Biochemist: The target is a VapC family toxin of a type II toxin-antitoxin system from Cyanophyceae, and the binder is a 92-residue minibinder.

Target sequence: MKVLFDTSVLVAAFEVSHSRHSVCLPWLQRAQEKEIDGYLSTHTLAELYSVLTRLPVRPPISPPLAQRLVDSKLRLKSGNHKRFLLV

Starting binder: PPSIEELIAQLKAADKKNDVAAMTSILKALADRMVEVLKEAEEDDDDVDILSDSDKSSLKRLMESYVRKARKNGGVPKSARQSMLLIQMFAL

Predicted structure:
């Protein structure tokens, strides 16, 4: 089954206190576990990078660091274990 | 500065004491520390995971416990929501 994750679903999946967290996180985990084929658009990726680089953490998350974190967790680079693909 | 493992241990201790204010502070420190560790590991290993499976499980449980307690104690502050968003990404 192929599922497109938009920004609202991803934010809910990552935000533990979000009202839809308990619904959205399992879908992301199923994509991570290869039970479903999860996809992200380049627009959704850009929005996720914007959220990460604006978090009030020390040290701040630079755009390259945000890309590295997202690539590591959503596996957007080439390899044998693709959980999410660019649309 | 405390390690990620030391901060998780502090978070567990604060959870046992129902010390919501301490948990809020520790969550912020934990998010900051995870960014520091990721930044220091600027190698080209895209599969580097800074958390063990055990730490991932502990953090998910502790964040759920924190949210329940914080809601009973004035709500979940924005700083904690932002910290936990990042921690949840690392714990994925």
């Amino acid at each position: 089954m192929k599922v497109l994750f938009d920004t609202s679903v991803l934010v809910a999946a990552f935000e533990v206190s979000h009202s839809r967290h308990s619904v959205c996180l399992p879908w992301l985990q199923r994509a991570q576990e290869k039970e479903i084929d999860g996809y992200l658009s380049t627009h959704t990726l850009a929005e996720l990078y914007s959220v990460l680089t604006r978090l009030p953490v020390r040290p701040p998350i630079s755009p390259p660091l945000a890309q590295r974190l997202v690539d590591s967790k959503l596996r957007l680079k080439s390899g044998n274990h693709k959980r999410f693909l660019l649309v | 500065p405390p390690s990620i493992e030391e901060l998780i241990a502090q978070l567990k201790a604060a959870d046992k004491k129902n010390d919501v204010a301490a948990m809020t502070s520790i969550l912020k420190a934990l998010a900051d520390r995870m960014v520091e560790v990721l930044k220091e590991a600027e190698e080209d290993d895209d599969d580097v995971d800074i958390l063990s499976d055990s730490d991932k499980s502990s953090l998910k449980r502790l964040m759920e416990s924190y949210v329940r307690k914080a809601r009973k104690n004035g709500g979940v502050p924005k700083s904690a929501r932002q910290s936990m968003l990042l921690i949840q990404m690392f714990a994925l």

How does it sit?

Structural biologist: Every structure here, and every verdict on whether binding rises, falls or holds, is computed rather than measured. The binder's second helix runs along the target's Pro56 to Ile61 loop and reaches Leu65, Arg68 and Leu69. Its third meets target Val16 and Ser17. Its fourth helix and tail cover a hydrophobic patch including target Phe14, Leu52 and Leu55. Each round mutates the best binder so far, the parent.

Biochemist: Is tyrosine in place of Val67, with alanine in place of Leu92, an upgrade?

Structural biologist: No, it's a large predicted downgrade. Leu92 lies against target Phe14, Leu28 and Gln32, with backbone hydrogen bonds to Gln32 and Lys73; alanine only grazes that site. Tyr67 still meets target Ser17, but binder Arg71 loses its hydrogen bond there. The shrunken tail is a plausible cause, though tyrosine may share the blame.

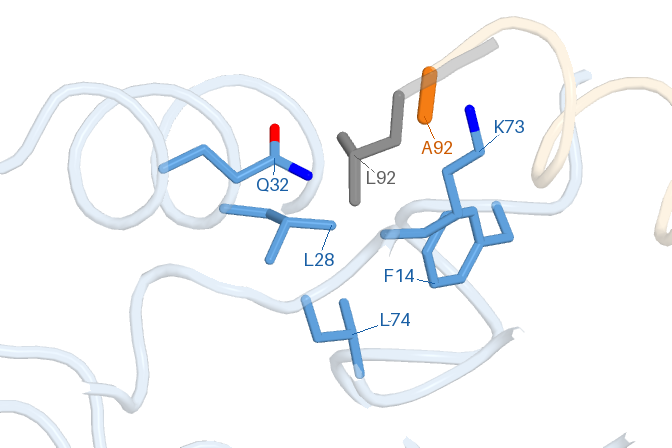
Alanine in place of Leu92 near target Phe14, Leu28, Gln32 and Lys73, with the old side chain gray, the new one orange and target residues blue. Throughout, dashed lines are the polar contacts of just the one model drawn; the description keeps to bonds found in a majority of the models.

Biochemist: Would tyrosine in place of Asp32 and methionine in place of Gln82 be preferred?

Structural biologist: No, the parent is predicted to bind better. Tyr32 rests against target Arg58 and Pro59 but lacks aspartate's hydrogen bond to the Arg58 backbone, and binder Glu36 and Lys39 leave Pro59. Met82 keeps glutamine's contacts with target Leu55 and Pro56, so I suspect the bulky ring more.

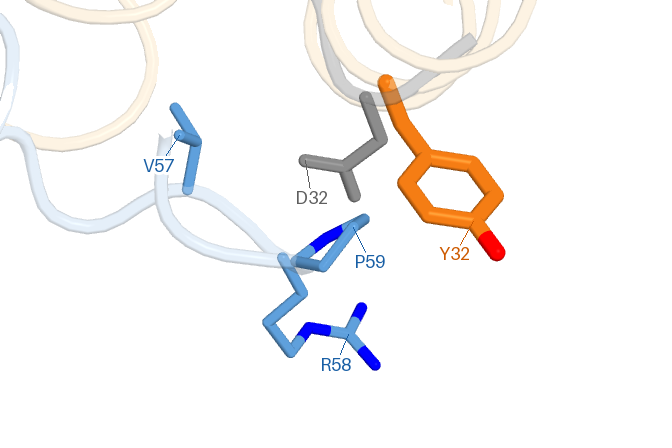
Tyrosine in place of Asp32, beside target Val57, Arg58 and Pro59.

Biochemist: Glutamate in place of Asp45, leucine in place of Phe90: stronger, weaker or unchanged?

Structural biologist: No predicted change. Either acid only brushes target Arg68. Leu90 gives up the ring's contact with target Leu69 but keeps the backbone hydrogen bond to Lys73, which needs no particular side chain.

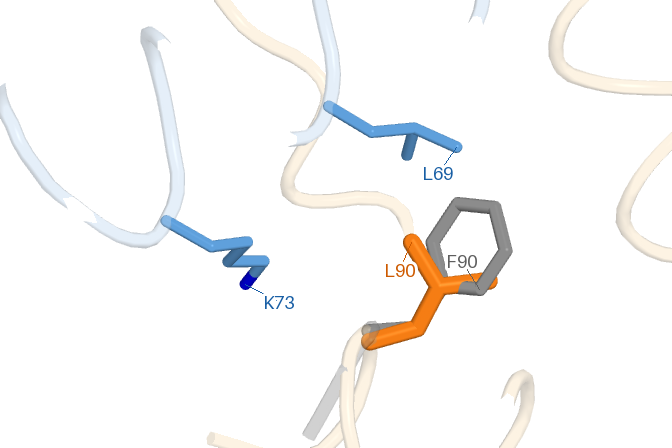
Leucine in place of Phe90, with target Leu69 and Lys73.

Biochemist: Do histidine in place of Val35, valine in place of Met63 and tyrosine in place of Arg81 make an upgrade?

Structural biologist: No, a large computed downgrade, and the binder shifts. Val35 nestles among target Val57, Pro59 and Ile61; the larger, more polar histidine loses Pro59, and binder Asp32 lets go of Arg58. Tyr81 trades a salt bridge with target Glu15 for contact with Ser17, while Val63 still meets Val16. Histidine may fit poorly, but no mutation is isolated.

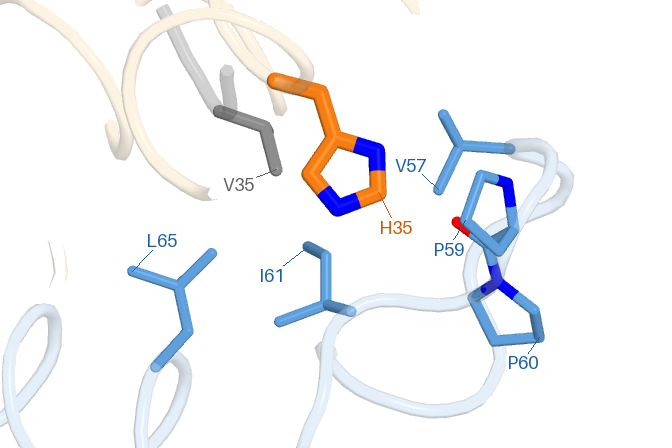
Histidine in place of Val35, near target Val57, Pro59 and Ile61.

Biochemist: Would asparagine in place of Arg81, with valine in place of Gln82, engage the target better?

Structural biologist: No, the prediction favors the parent. Asn81 hydrogen-bonds to target Ser17 instead of pairing with Glu15, and Val82 stays against target Leu55 and Pro56. Losing arginine's reach may hurt, as may valine's weak preference for helices.

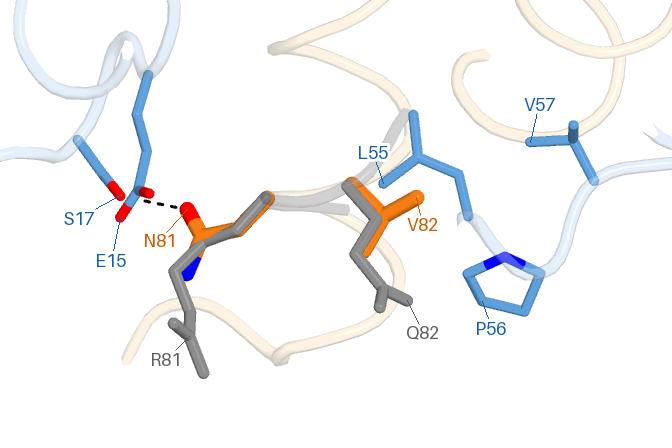
Valine in place of Gln82 and asparagine in place of Arg81, near target Glu15, Ser17, Leu55 and Pro56.

Biochemist: Where would you put aspartate in place of Glu43 plus glutamine in place of Asp46?

Structural biologist: Under no predicted change. Neither acid at 43 has a lasting target contact, and position 46 goes from skimming target Ser72 to skimming Arg68. These loop positions seem to contribute little.

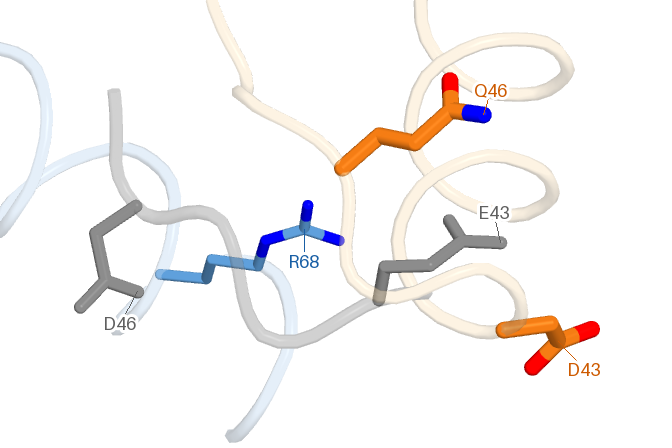
Glutamine in place of Asp46 and aspartate in place of Glu43, with target Arg68 and the old binder laid onto the new pose.

Biochemist: Is methionine in place of Asp32, with lysine in place of Glu64, an upgrade?

Structural biologist: No, a predicted downgrade. Met32 touches target Arg58 without hydrogen-bonding to its backbone, and binder Val35 slips off Val57 and Pro59. Position 64 remains at the fringe of target Val16. As with tyrosine, the missing bond may loosen the hold on this loop.

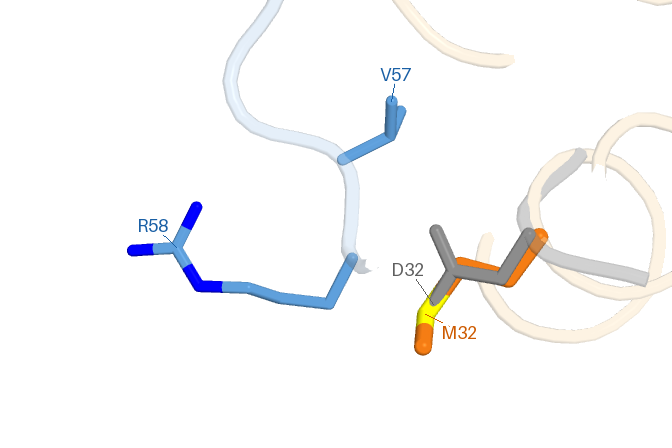
Methionine in place of Asp32, beside target Val57 and Arg58.

Biochemist: Would you prefer asparagine in place of Asp32, glutamine in place of Glu36 and glutamine in place of Leu92?

Structural biologist: Yes, that's predicted to bind better, and it becomes the parent. Asn32, similar in size to aspartate, preserves the bond to the target's Arg58 backbone. Gln36 eases away from target Pro59. Gln92 loses target Leu28 but keeps Phe14 and the backbone bond to Lys73, and its side chain hydrogen-bonds to target Gln32. An amide may suit that partly polar edge, though the credit can't be divided.

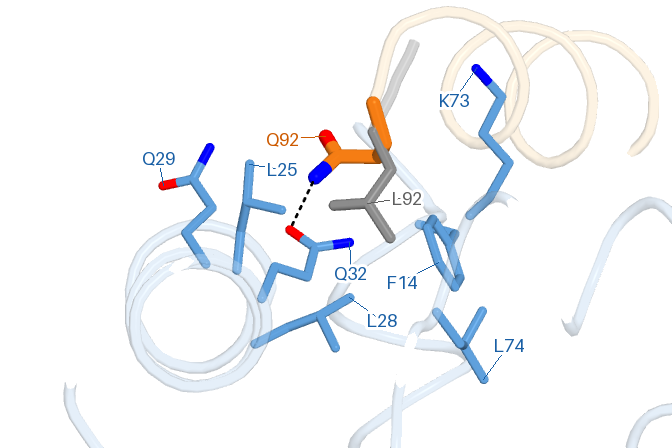
Glutamine in place of Leu92, among target Phe14, Leu28, Gln32 and Lys73.

Biochemist: Threonine in place of Val67, glycine in place of Gln88: stronger, weaker or unchanged?

Structural biologist: Stronger, by prediction, so this is now the parent. Thr67 meets target Ser17 as valine does, bringing a hydroxyl to a polar neighbor. Gly88 gives up most of glutamine's contact with target Phe14, while binder Leu85 gains Val11 and Glu15, and binder Glu64 gains Val16. Removing bulk may let the helix settle closer. The gain comes even though binder Arg81 loses its salt bridge.

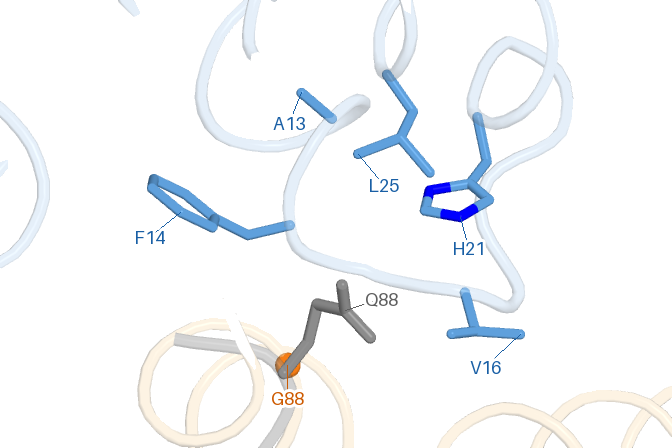
Glycine in place of Gln88, near target Phe14, Val16 and Leu25.

Biochemist: Are aspartate in place of Asn32, valine in place of Thr67 and glutamine in place of Gly88 an upgrade?

Structural biologist: No, a computed downgrade. Asp32 and Val67 keep the same target partners. Gln88 lies against target Phe14 and Val16, and the Arg81 salt bridge returns, but the new contacts of binder Leu85 and Glu64 vanish. That supports the idea that bulk at 88 holds the helix off, without proving it.

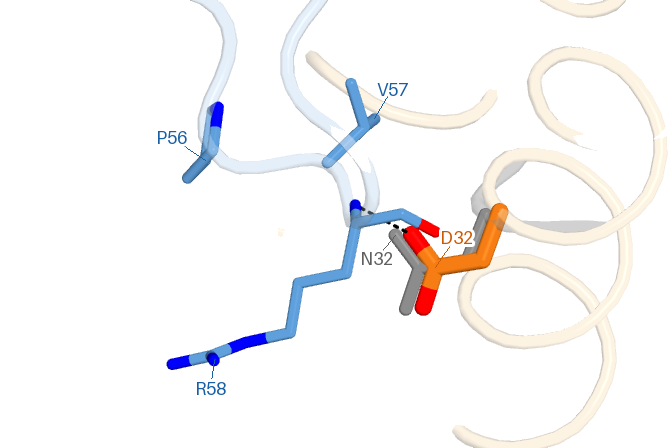
Aspartate in place of Asn32, beside target Pro56, Val57 and Arg58.

Biochemist: Would tryptophan in place of Leu38, tyrosine in place of Asp46 and leucine in place of Glu64 be preferred?

Structural biologist: No, neither version is predicted to bind better. Trp38 spreads from target Leu65 onto Arg68 and Leu69, but binder Val48 loses Arg68 and Ser72, perhaps cancelling the gain. Tyr46 and Leu64 simply inherit contacts with target Lys77 and Val16.

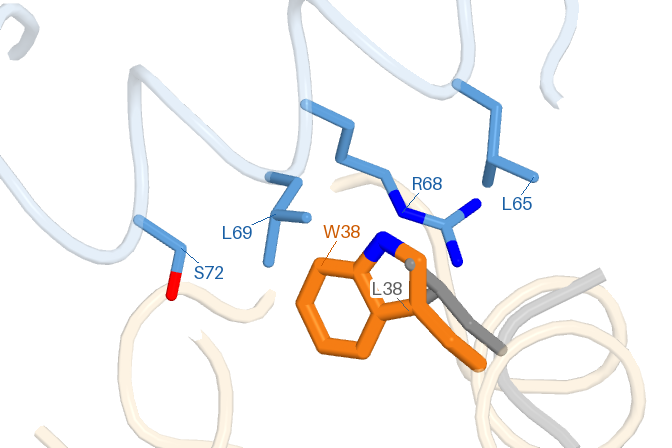
Tryptophan in place of Leu38, near target Leu65, Arg68, Leu69 and Ser72.

Biochemist: How would you sort lysine in place of Asp53, glutamate in place of Ser79 and isoleucine in place of Leu86?

Structural biologist: As no predicted change. Positions 53 and 79 make no persistent target contact either way. Ile86 adds target Leu55 and Val57 to leucine's Ile61, while binder Val35 loses Val57, which looks like an even trade.

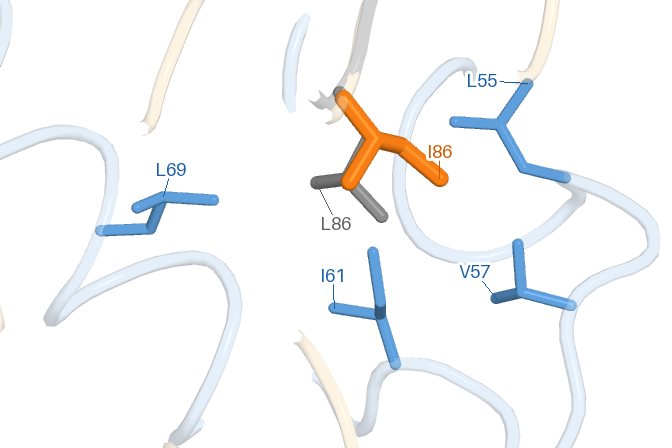
Isoleucine in place of Leu86, among target Leu55, Val57 and Ile61.

Biochemist: Do phenylalanine in place of Leu38, serine in place of Asp46 and isoleucine in place of Phe90 give an upgrade?

Structural biologist: No, a sideways move in the predictions. Phe38 covers more of the target helix at Arg68 and Leu69 but drops the backbone bond to Arg68. Ser46 loses target Lys77, and Ile90 leaves Leu69 while staying bonded to Lys73. Again, a ring at 38 brings no evident benefit.

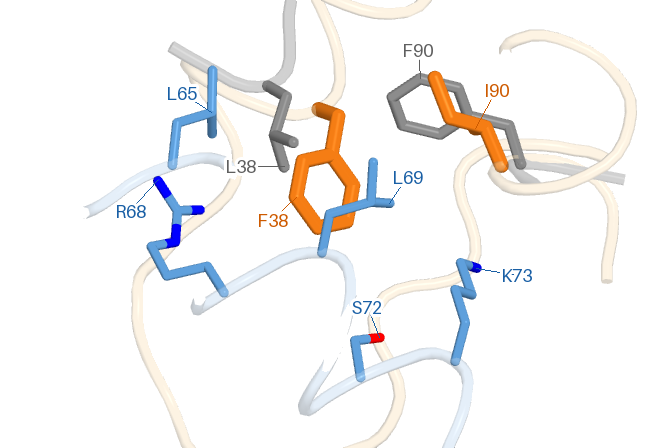
Phenylalanine in place of Leu38 and isoleucine in place of Phe90, along target Leu65, Arg68, Leu69 and Lys73.

Biochemist: Would leucine in place of Phe90 and leucine in place of Gln92 beat the parent?

Structural biologist: No, they're predicted to bind about equally. Leu92 regains target Leu28, Leu90 loses Leu69, and both keep their backbone bonds to Lys73. Binder Leu85 loses target Val11 and Glu15. So glutamine at 92 doesn't appear essential.

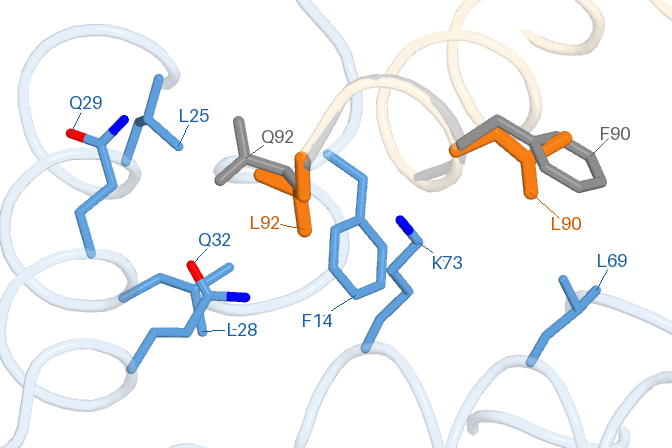
Leucine in place of both Gln92 and Phe90, near target Phe14, Leu28, Leu69 and Lys73.

Biochemist: Glutamate in place of Gln36, methionine in place of Ala41: stronger, weaker or unchanged?

Structural biologist: Unchanged, as computed. Glu36 restores fuller contact with target Pro59, and Met41, like alanine, hardly reaches target Arg68. Position 36 seems indifferent to acid or amide.

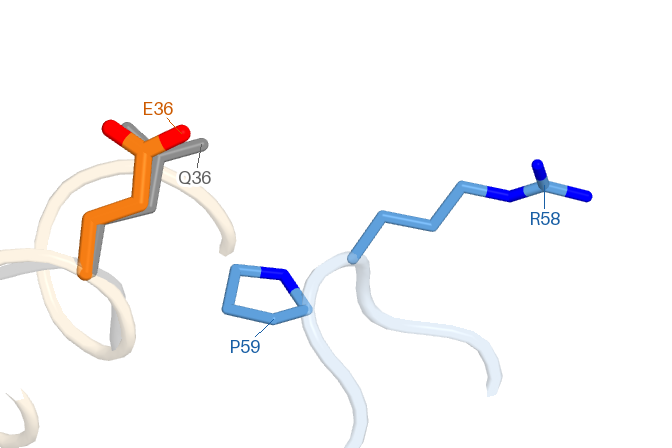
Glutamate in place of Gln36, beside target Arg58 and Pro59.

Biochemist: Is aspartate in place of Glu42, with asparagine in place of Asp46 and phenylalanine in place of Leu86, an upgrade?

Structural biologist: No, a predicted downgrade. Asp42 gains a salt bridge and backbone bond with target Arg68, Asn46 loses Lys77, and Phe86 adds Leu55 to Ile61. But binder Met89 loses target Leu69, and binder Phe90 loses its bond to Lys73. Since serine at 46 and isoleucine at 86 are tolerated, I suspect the ring crowds its neighbors.

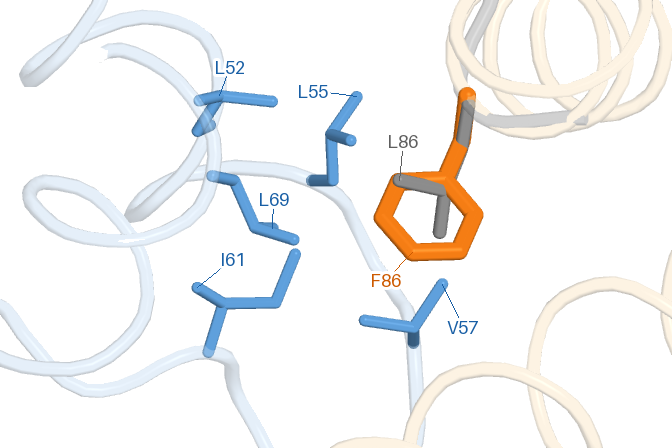
Phenylalanine in place of Leu86, among target Leu52, Leu55, Ile61 and Leu69.

Biochemist: Which design comes out best?

Structural biologist: The round nine design, carrying Asn32, Gln36, Thr67, Gly88 and Gln92. It is predicted to bind far better than the start, with a confidently modelled interface.

Final binder: PPSIEELIAQLKAADKKNDVAAMTSILKALANRMVQVLKEAEEDDDDVDILSDSDKSSLKRLMESYTRKARKNGGVPKSARQSMLLIGMFAQ

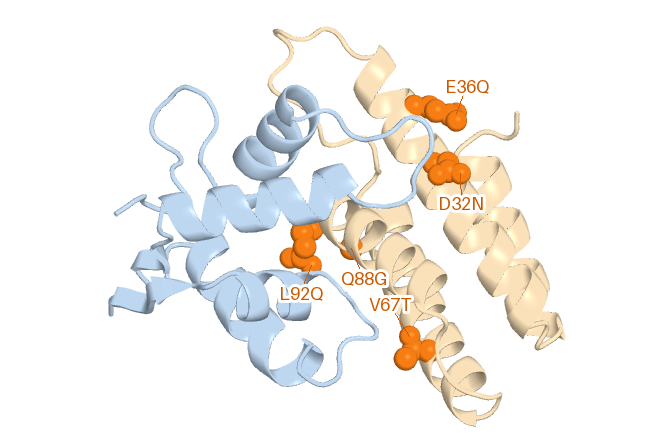
The final complex, with the target pale blue, the binder pale orange and side chains that differ from the start as orange spheres.

Biochemist: What does this target want from a binder?

Structural biologist: The predictions favor a hydrophobic center: binder Val35 against the target's Val57 to Ile61 loop, Leu38 on Leu65, leucine or isoleucine at 86 on Ile61, and Met89 against Phe14, Leu52 and Leu69. Around it, they favor a short polar residue at binder position 32 that bonds to the Arg58 backbone, threonine at 67 together with glycine at 88, and arginine at 81 beside Glu15, even without a salt bridge. At the binder's tail, phenylalanine, leucine or isoleucine at 90 and glutamine or leucine at 92 preserve the backbone bonds to target Lys73.

Though each comes with other mutations, the predictions argue against tyrosine or methionine at 32, histidine at 35, tyrosine at 67, tyrosine or asparagine at 81, phenylalanine at 86 and alanine at 92. Extra bulk or a new salt bridge tends not to help when it displaces contacts nearby.